# Designing an antibody against a CHC2 zinc finger

The surface this binder covers is mostly helical, mixing charged side chains with nonpolar patches. It joins the first helices of a CHC2 zinc finger from Nitrosomonadaceae to the last helix and its short tail. The binder is an antibody Fv.

Target: MNATMRLLQDIKAYLSPRDFYRIELPTMASPRGDDWVNGGLCPFHADRHPGSYYVNLKTGAFCCFSCDANGGDIVSFLQLRDGLSFREALRKLADEWGV

Starting binder: VH: QVQLQHSGGGLEQPGGSLRISCAASGFTLSKYAMSWVRQAPGKGLQWVSTIFKGDRLIHYADSVRGRFTVSRDTSKNMVYLQMNSLRVEDTALYYCVKFGLEGSFWGQGTLVTVSS VL: DIQMTQSPATLSVSPGETVTLSCRASQSVGRPPAWYRHKAGQAPMILVSGHGFRSSGAPARFSGSGYGTEFTLTITSLQSEDFAVYYCLQPSASTRTFGQGTKVEVK

Modelled complex:
Amino acid sequence: MNATMRLLQDIKAYLSPRDFYRIELPTMASPRGDDWVNGGLCPFHADRHPGSYYVNLKTGAFCCFSCDANGGDIVSFLQLRDGLSFREALRKLADEWGV
Amino acid sequence: QVQLQHSGGGLEQPGGSLRISCAASGFTLSKYAMSWVRQAPGKGLQWVSTIFKGDRLIHYADSVRGRFTVSRDTSKNMVYLQMNSLRVEDTALYYCVKFGLEGSFWGQGTLVTVSS
Amino acid sequence: DIQMTQSPATLSVSPGETVTLSCRASQSVGRPPAWYRHKAGQAPMILVSGHGFRSSGAPARFSGSGYGTEFTLTITSLQSEDFAVYYCLQPSASTRTFGQGTKVEVK
Repeated sequence: MNATMRLLQDIKAYLSPRDFYRIELPTMASPRGDDWVNGGLCPFHADRHPGSYYVNLKTGAFCCFSCDANGGDIVSFLQLRDGLSFREALRKLADEWGV
Repeated sequence: QVQLQHSGGGLEQPGGSLRISCAASGFTLSKYAMSWVRQAPGKGLQWVSTIFKGDRLIHYADSVRGRFTVSRDTSKNMVYLQMNSLRVEDTALYYCVKFGLEGSFWGQGTLVTVSS
Repeated sequence: DIQMTQSPATLSVSPGETVTLSCRASQSVGRPPAWYRHKAGQAPMILVSGHGFRSSGAPARFSGSGYGTEFTLTITSLQSEDFAVYYCLQPSASTRTFGQGTKVEVK
């Protein structure tokens, strides 16, 4: 198994999307349940009204029904929000979260 | 150069309170998860707590939950451990630690002694 | 929480020997633990990251392996600075668990 795949496995095993989104989405209300929840203001467009942006606290998937930003996990979220390559996003998660 | 500098240790009575701190240089402390790890005399290393970036998520070991509180001061680049309802078994050398992909950075430790 | 159990508790060996230290997790984990060397009076030093790689600055004589619940640290050609206590650490973001340590001492 190469280093990138191992790092991905580590992130998926030890960093929950719930914890990640509680930190990275400051306008998200206290989450309830394990699945799709309102994510607060969309970080991908100039959003003034929480209601179009959703995140999945189990999988890390996200979707905005207003600007159509979407992705399948927290790695995709970082790639889109921060303009990072896949490898760069993994390294950022591991380093900042101590994984 | 990354450095972690401890202060605030000392002697306290059971039931008492003490705050210890760790100052970071060479990096912006609030950008990273920071952990406290302790070692009682003659014992192994024990993880105590981790505070994550944004300071809204903090995890504690069961042995200290409800008695210890971690916080940060971003303007001073410091992390704190507030220890309340101290017990003799809290006697230890306390380290602040930055765990990360490239390895870990440990402070020098500060001694907290709890005795009558 | 995942518990990490190290064995043996103490290992008496001579300089230059090759030794293997064991760490068992209480349940299956997705990656190897991190390994630390802790010499008295010093901060712990990481030897192998929780990603399974020898850490930058760690001597080449240290290597980690294992999967599932069973993990090992191998030290080839023990040096004088290697007589210390070794810890495995489960590097979870939500909780972290050290093993109780293995003391490596001179025979």

Heavy-chain residues carry the prefix H:, light-chain residues L:, and target residues no prefix. Numbering is sequential along each chain. All structures and outcomes here are computed predictions, unconfirmed by experiment.

At the start, the heavy chain covers D19 to E24 and R91 to W97, while the light chain meets A3 to Y14 and the tail, G98 and V99. Each variant is built on the current lead, initially the starting binder, and compared with it.

## What do H:L57N and L:P32E do?

The variant is a better predicted binder and becomes the current lead. In CDR-L1, proline only grazed R6, whereas glutamate forms a salt bridge with it. In CDR-H2, asparagine gives up leucine's packing against D19 and I23, and nearby H:R56 loses its hydrogen bond to the R22 backbone. The new charge pair may outweigh these losses, though neither replacement is tested alone.

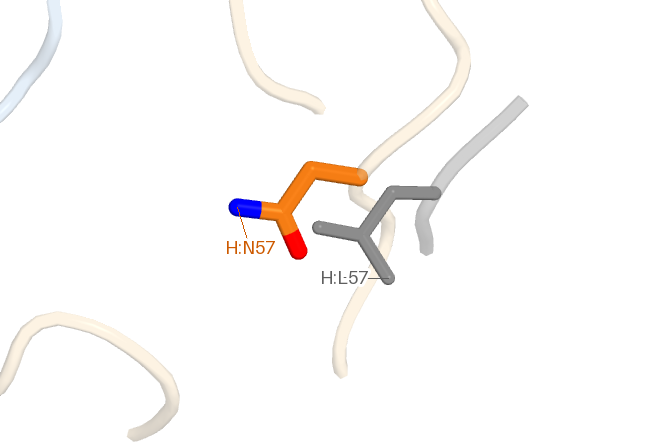
H:L57N, with the old side chain gray and the new one orange; target residues are blue in these close-ups, but none is near enough to appear here. Only one of the repeated predictions is pictured each time, with dashes for its possible hydrogen bonds; the discussion ignores those that don't recur across predictions.

## How do H:K31S and H:R56G fare?

They come out far behind in the prediction. Position H:31, in CDR-H1, only brushes E96 as either lysine or serine. Glycine at H:56, in CDR-H2, removes a positive charge that sat close to R22 and makes no lasting contact. Relieving that repulsion might seem useful, so the contacts do not explain the drop.

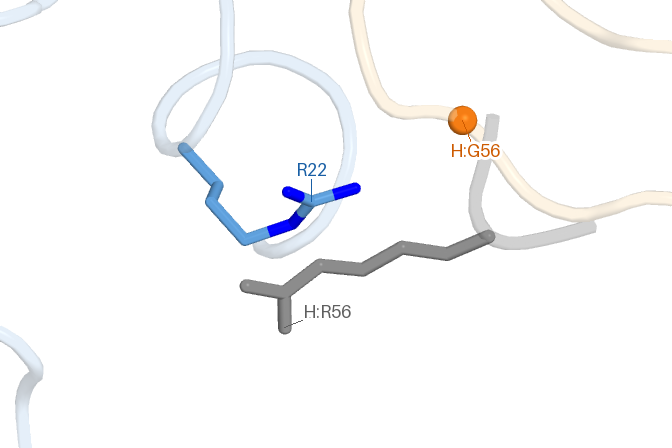
H:R56G beside target R22.

## What happens with H:Y32D and L:R31N?

The calculation strongly disfavors the pair and finds no reliable pose. In the current lead, the CDR-H1 tyrosine rests against E96, while the CDR-L1 arginine lies against D10 and Y14 and forms a salt bridge with D10. Aspartate would bring negative charge to an acidic patch, and asparagine cannot supply the arginine's positive charge. Either could contribute.

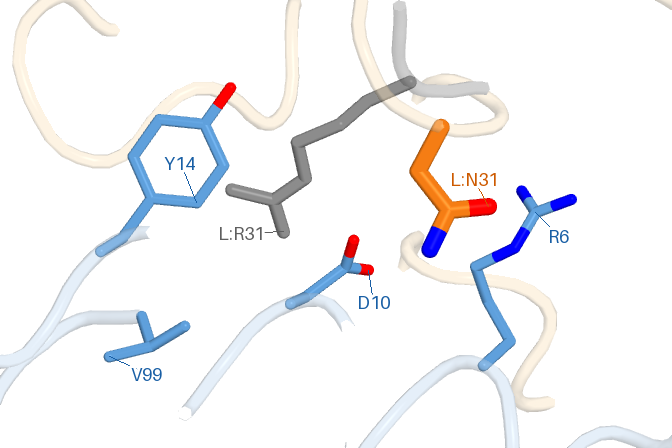
L:R31N laid onto the earlier pose, with target R6, D10, Y14 and V99.

## What comes of H:Y32T with H:R56G?

The prediction is about level, and the current lead stays. Neither threonine nor glycine keeps a steady contact, so the tyrosine's packing on E96 and the repulsion near R22 both disappear. The pose shifts: H:A33 trades its backbone hydrogen bond with E96 for packing, and H:F52 settles against D95 and E96. This rearrangement may compensate, and it shows that H:R56G does not always bring a predicted loss.

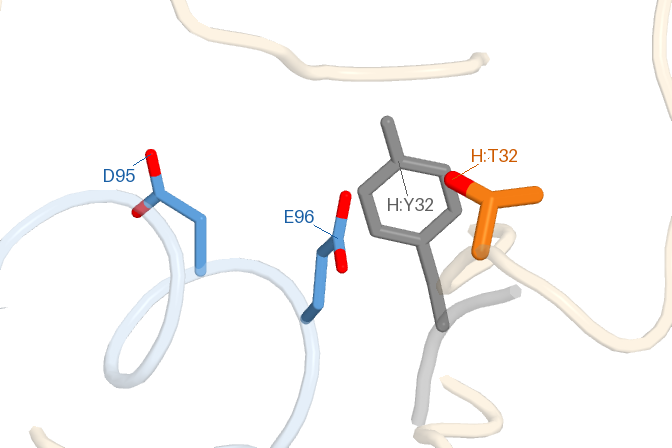
H:Y32T beside target D95 and E96.

## Where do L:R31P and L:R96K leave the design?

It is a much poorer predicted binder. Lysine at L:96, in CDR-L3, preserves arginine's hydrogen bond to the G98 backbone. Proline at L:31 still touches D10 but loses both the salt bridge and the contact with Y14. That makes L:R31P the likelier cause, consistent with the earlier variant lacking this arginine.

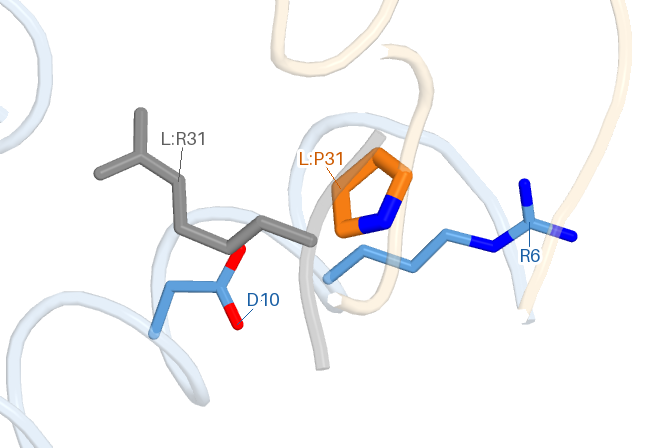
L:R31P with target R6 and D10, the old binder laid onto the new pose.

## How does the calculation treat H:Y32W and L:F53V?

It disfavors them. Tryptophan extends the packing at H:32 from E96 to D95 as well. Valine at L:53, in CDR-L2, still meets A3, as phenylalanine did. Its smaller side chain may cover that helix less well, but no lost contact accounts for the result.

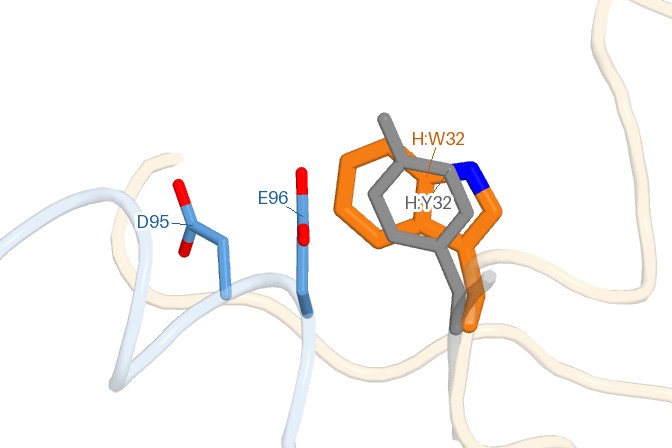
H:Y32W beside target D95 and E96.

## What is the effect of H:F52L and H:G54Q?

These CDR-H2 replacements are expected to reduce affinity sharply. Phenylalanine lay against G98, whereas leucine meets D19 and W97. Glutamine packs against I23, which glycine hardly reached, and elsewhere L:A93 loses touch with Y14. The new contacts do not explain the decline; the loop may depend on the aromatic ring or on backbone angles that glycine adopts easily.

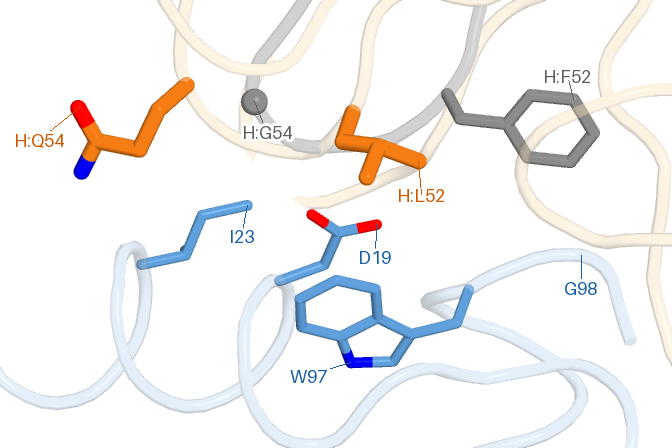
H:F52L and H:G54Q among target D19, I23, W97 and G98.

## What about H:K31Y with H:G54N?

This variant falls far behind in the prediction, with no dependable pose. The original lysine and glycine only skim E96 and I23, respectively, so little direct contact is at stake. Added bulk or an altered loop shape could be responsible.

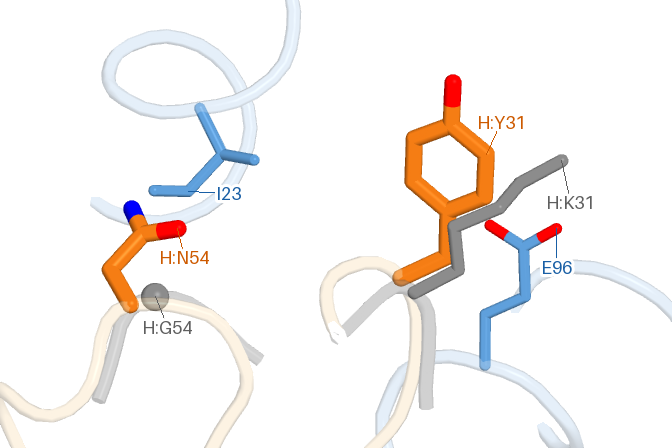
H:G54N and H:K31Y laid onto the earlier pose, with target I23 and E96.

## What follows from H:A33R and H:G54T?

The pair is heavily disfavored by the calculation, and the pose is uncertain. The CDR-H1 alanine sits close enough to E96 for their backbones to hydrogen-bond, which may leave little room for arginine. Threonine puts a branched side chain where glycine just reached I23. Every variant replacing this glycine has fared badly, though always with a second replacement.

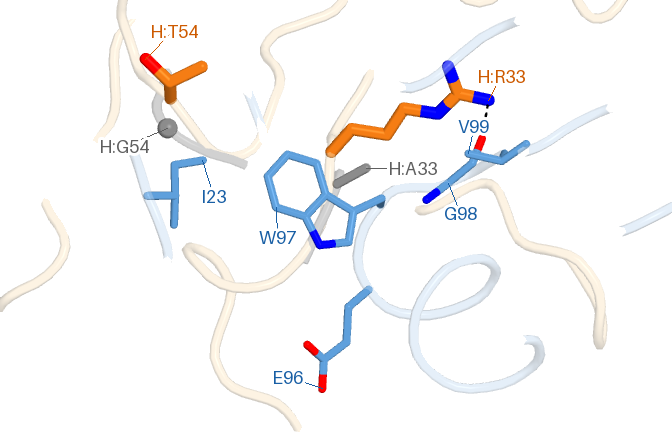
H:A33R and H:G54T with target I23, E96, W97, G98 and V99.

## How do L:F53Y and L:A93W compare with the current lead?

They give a poorer predicted binder. Tyrosine keeps the contact with A3, adds L7 and hydrogen-bonds to T4. Tryptophan in CDR-L3 rests on Y14, as alanine did. However, the salt bridge from L:E32 to R6 disappears, perhaps because the larger side chains alter how the light chain sits.

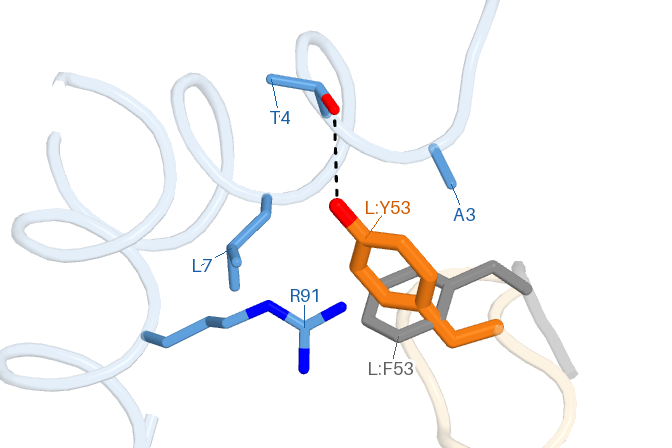
L:F53Y with target A3, T4, L7 and R91.

## What changes with H:N57L and L:P91R?

The variant comes out ahead in the prediction and becomes the current lead. Restoring leucine recovers the packing against D19 and I23 that asparagine lacked. In CDR-L3, arginine reaches Y14, where proline had no steady contact. Backbone atoms also join in, with L:R31 hydrogen-bonding to the V99 main chain and L:A93 to that of A13. Broader coverage by both chains is a plausible reason, though the credit cannot be divided.

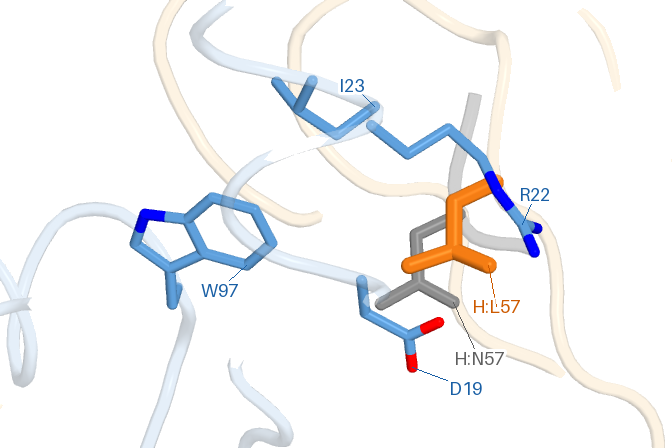
H:N57L with target D19, R22, I23 and W97, the old binder laid onto the new pose.

## What do H:R56L and L:R96L bring?

Predicted binding is essentially unchanged, and the pair is not kept. In the current lead, H:R56 hydrogen-bonds to the backbone of R22 and L:R96 to that of G98. Leucine side chains cannot do this, and they only graze R22 and Y14. New packing of L:F53 against A3 and T4 may offset the losses.

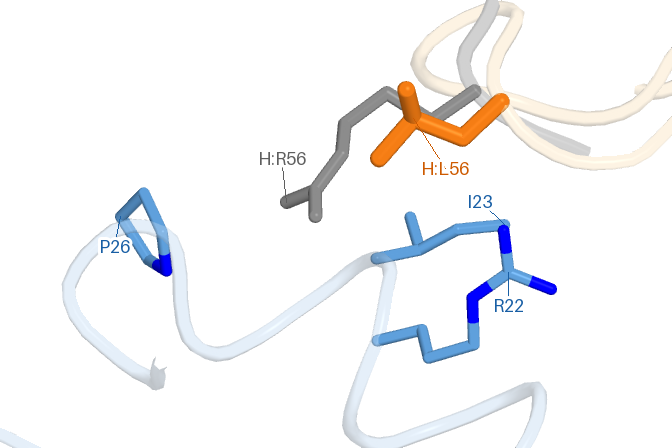
H:R56L near target R22, I23 and P26.

## How does the design respond to H:A33V and L:R91T?

It becomes a far poorer predicted binder. Valine retains alanine's backbone bond with E96 and its packing on W97. Threonine, much shorter than arginine, scarcely reaches Y14 or G98. Elsewhere, H:L57 leaves I23, L:F53 leaves L7 and L:A93 loses its bond to A13. Lost reach at L:91 or extra bulk at H:33 could be unsettling the fit.

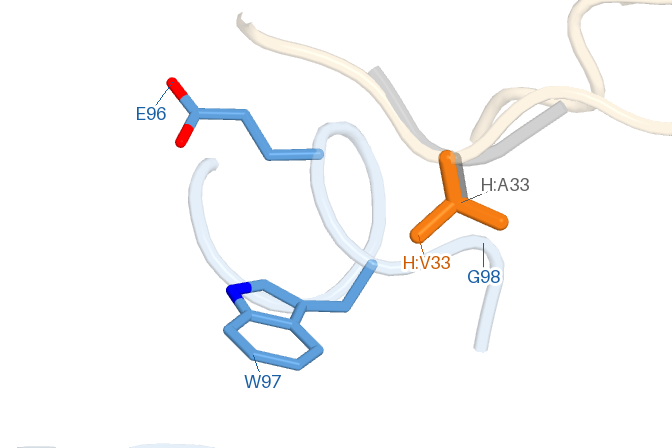
H:A33V beside target E96, W97 and G98.

## What results from L:R91H and L:R96E?

The calculation rates the variant about even with the current lead, which stays. Histidine keeps the packing on Y14. Glutamate exchanges the bond to the G98 backbone for a hydrogen bond and packing with Y14, while L:R31 loses its salt bridge to D10. The added engagement of Y14 may balance that loss.

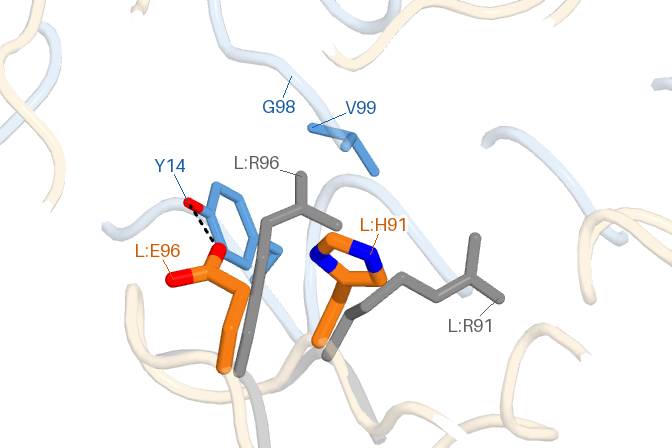
L:R96E and L:R91H with target Y14, G98 and V99.

## How do H:Y32W and L:S94G work out?

They are expected to enhance affinity, and both are carried forward. Tryptophan covers D95 and E96, as tyrosine does in the current lead. In CDR-L3, glycine loses serine's side-chain hydrogen bond to Y14 but keeps the bond between backbones. Elsewhere, H:H59 gains a hydrogen bond to D19, H:F99 meets G98 and L:R31 meets Q9, while H:K98 loses its salt bridge to D95. A small reseating may explain the gain. Since H:Y32W came out behind alongside L:F53V, tryptophan cannot be credited alone.

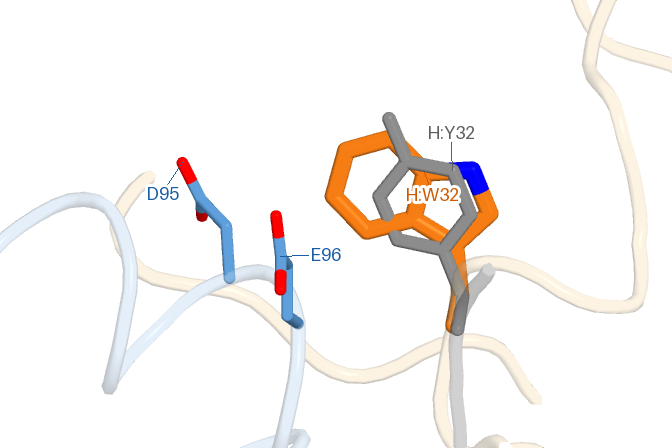
H:Y32W with target D95 and E96.

## Which design is best overall?

The last variant is, carrying H:Y32W, L:P32E, L:P91R and L:S94G. It is a much better predicted binder than the start, with a confidently modelled interface.

Final binder: VH: QVQLQHSGGGLEQPGGSLRISCAASGFTLSKWAMSWVRQAPGKGLQWVSTIFKGDRLIHYADSVRGRFTVSRDTSKNMVYLQMNSLRVEDTALYYCVKFGLEGSFWGQGTLVTVSS VL: DIQMTQSPATLSVSPGETVTLSCRASQSVGREPAWYRHKAGQAPMILVSGHGFRSSGAPARFSGSGYGTEFTLTITSLQSEDFAVYYCLQRSAGTRTFGQGTKVEVK

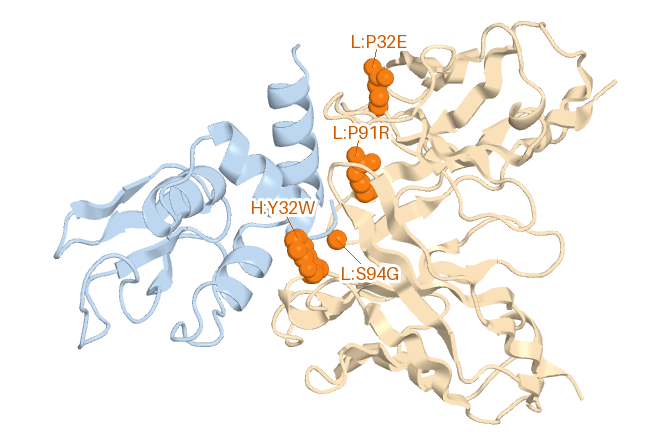
The final complex, with the target pale blue, the binder pale orange and side chains differing from the start as orange spheres.

## What does this target want from a binder?

The predictions favor positive charge facing the target's acidic residues. In the final model, L:R31 and L:R91 pair with D10, and H:K53 with E24 and E96. Conversely, H:E102 pairs with target R91. Glutamate at L:32 arrived with a predicted gain, although its bridge to R6 is absent from the final interface.

They also favor aromatic or nonpolar cover: H:W32 over D95 and E96, H:F52 against Y14 and W97, H:L57 against I23, H:L101 against L7 and A94, and L:F53 along the first helix. Position L:91 seems to need enough reach to pack on Y14. Small residues at H:33, L:93 and L:94 suit the close approach to the backbone at E96, A13 and Y14, while H:56 and L:96 appear more tolerant.

The calculation cautions against replacing L:R31, L:F53 or H:G54, enlarging H:A33, or placing an acid at H:32, though all these lessons come from paired replacements.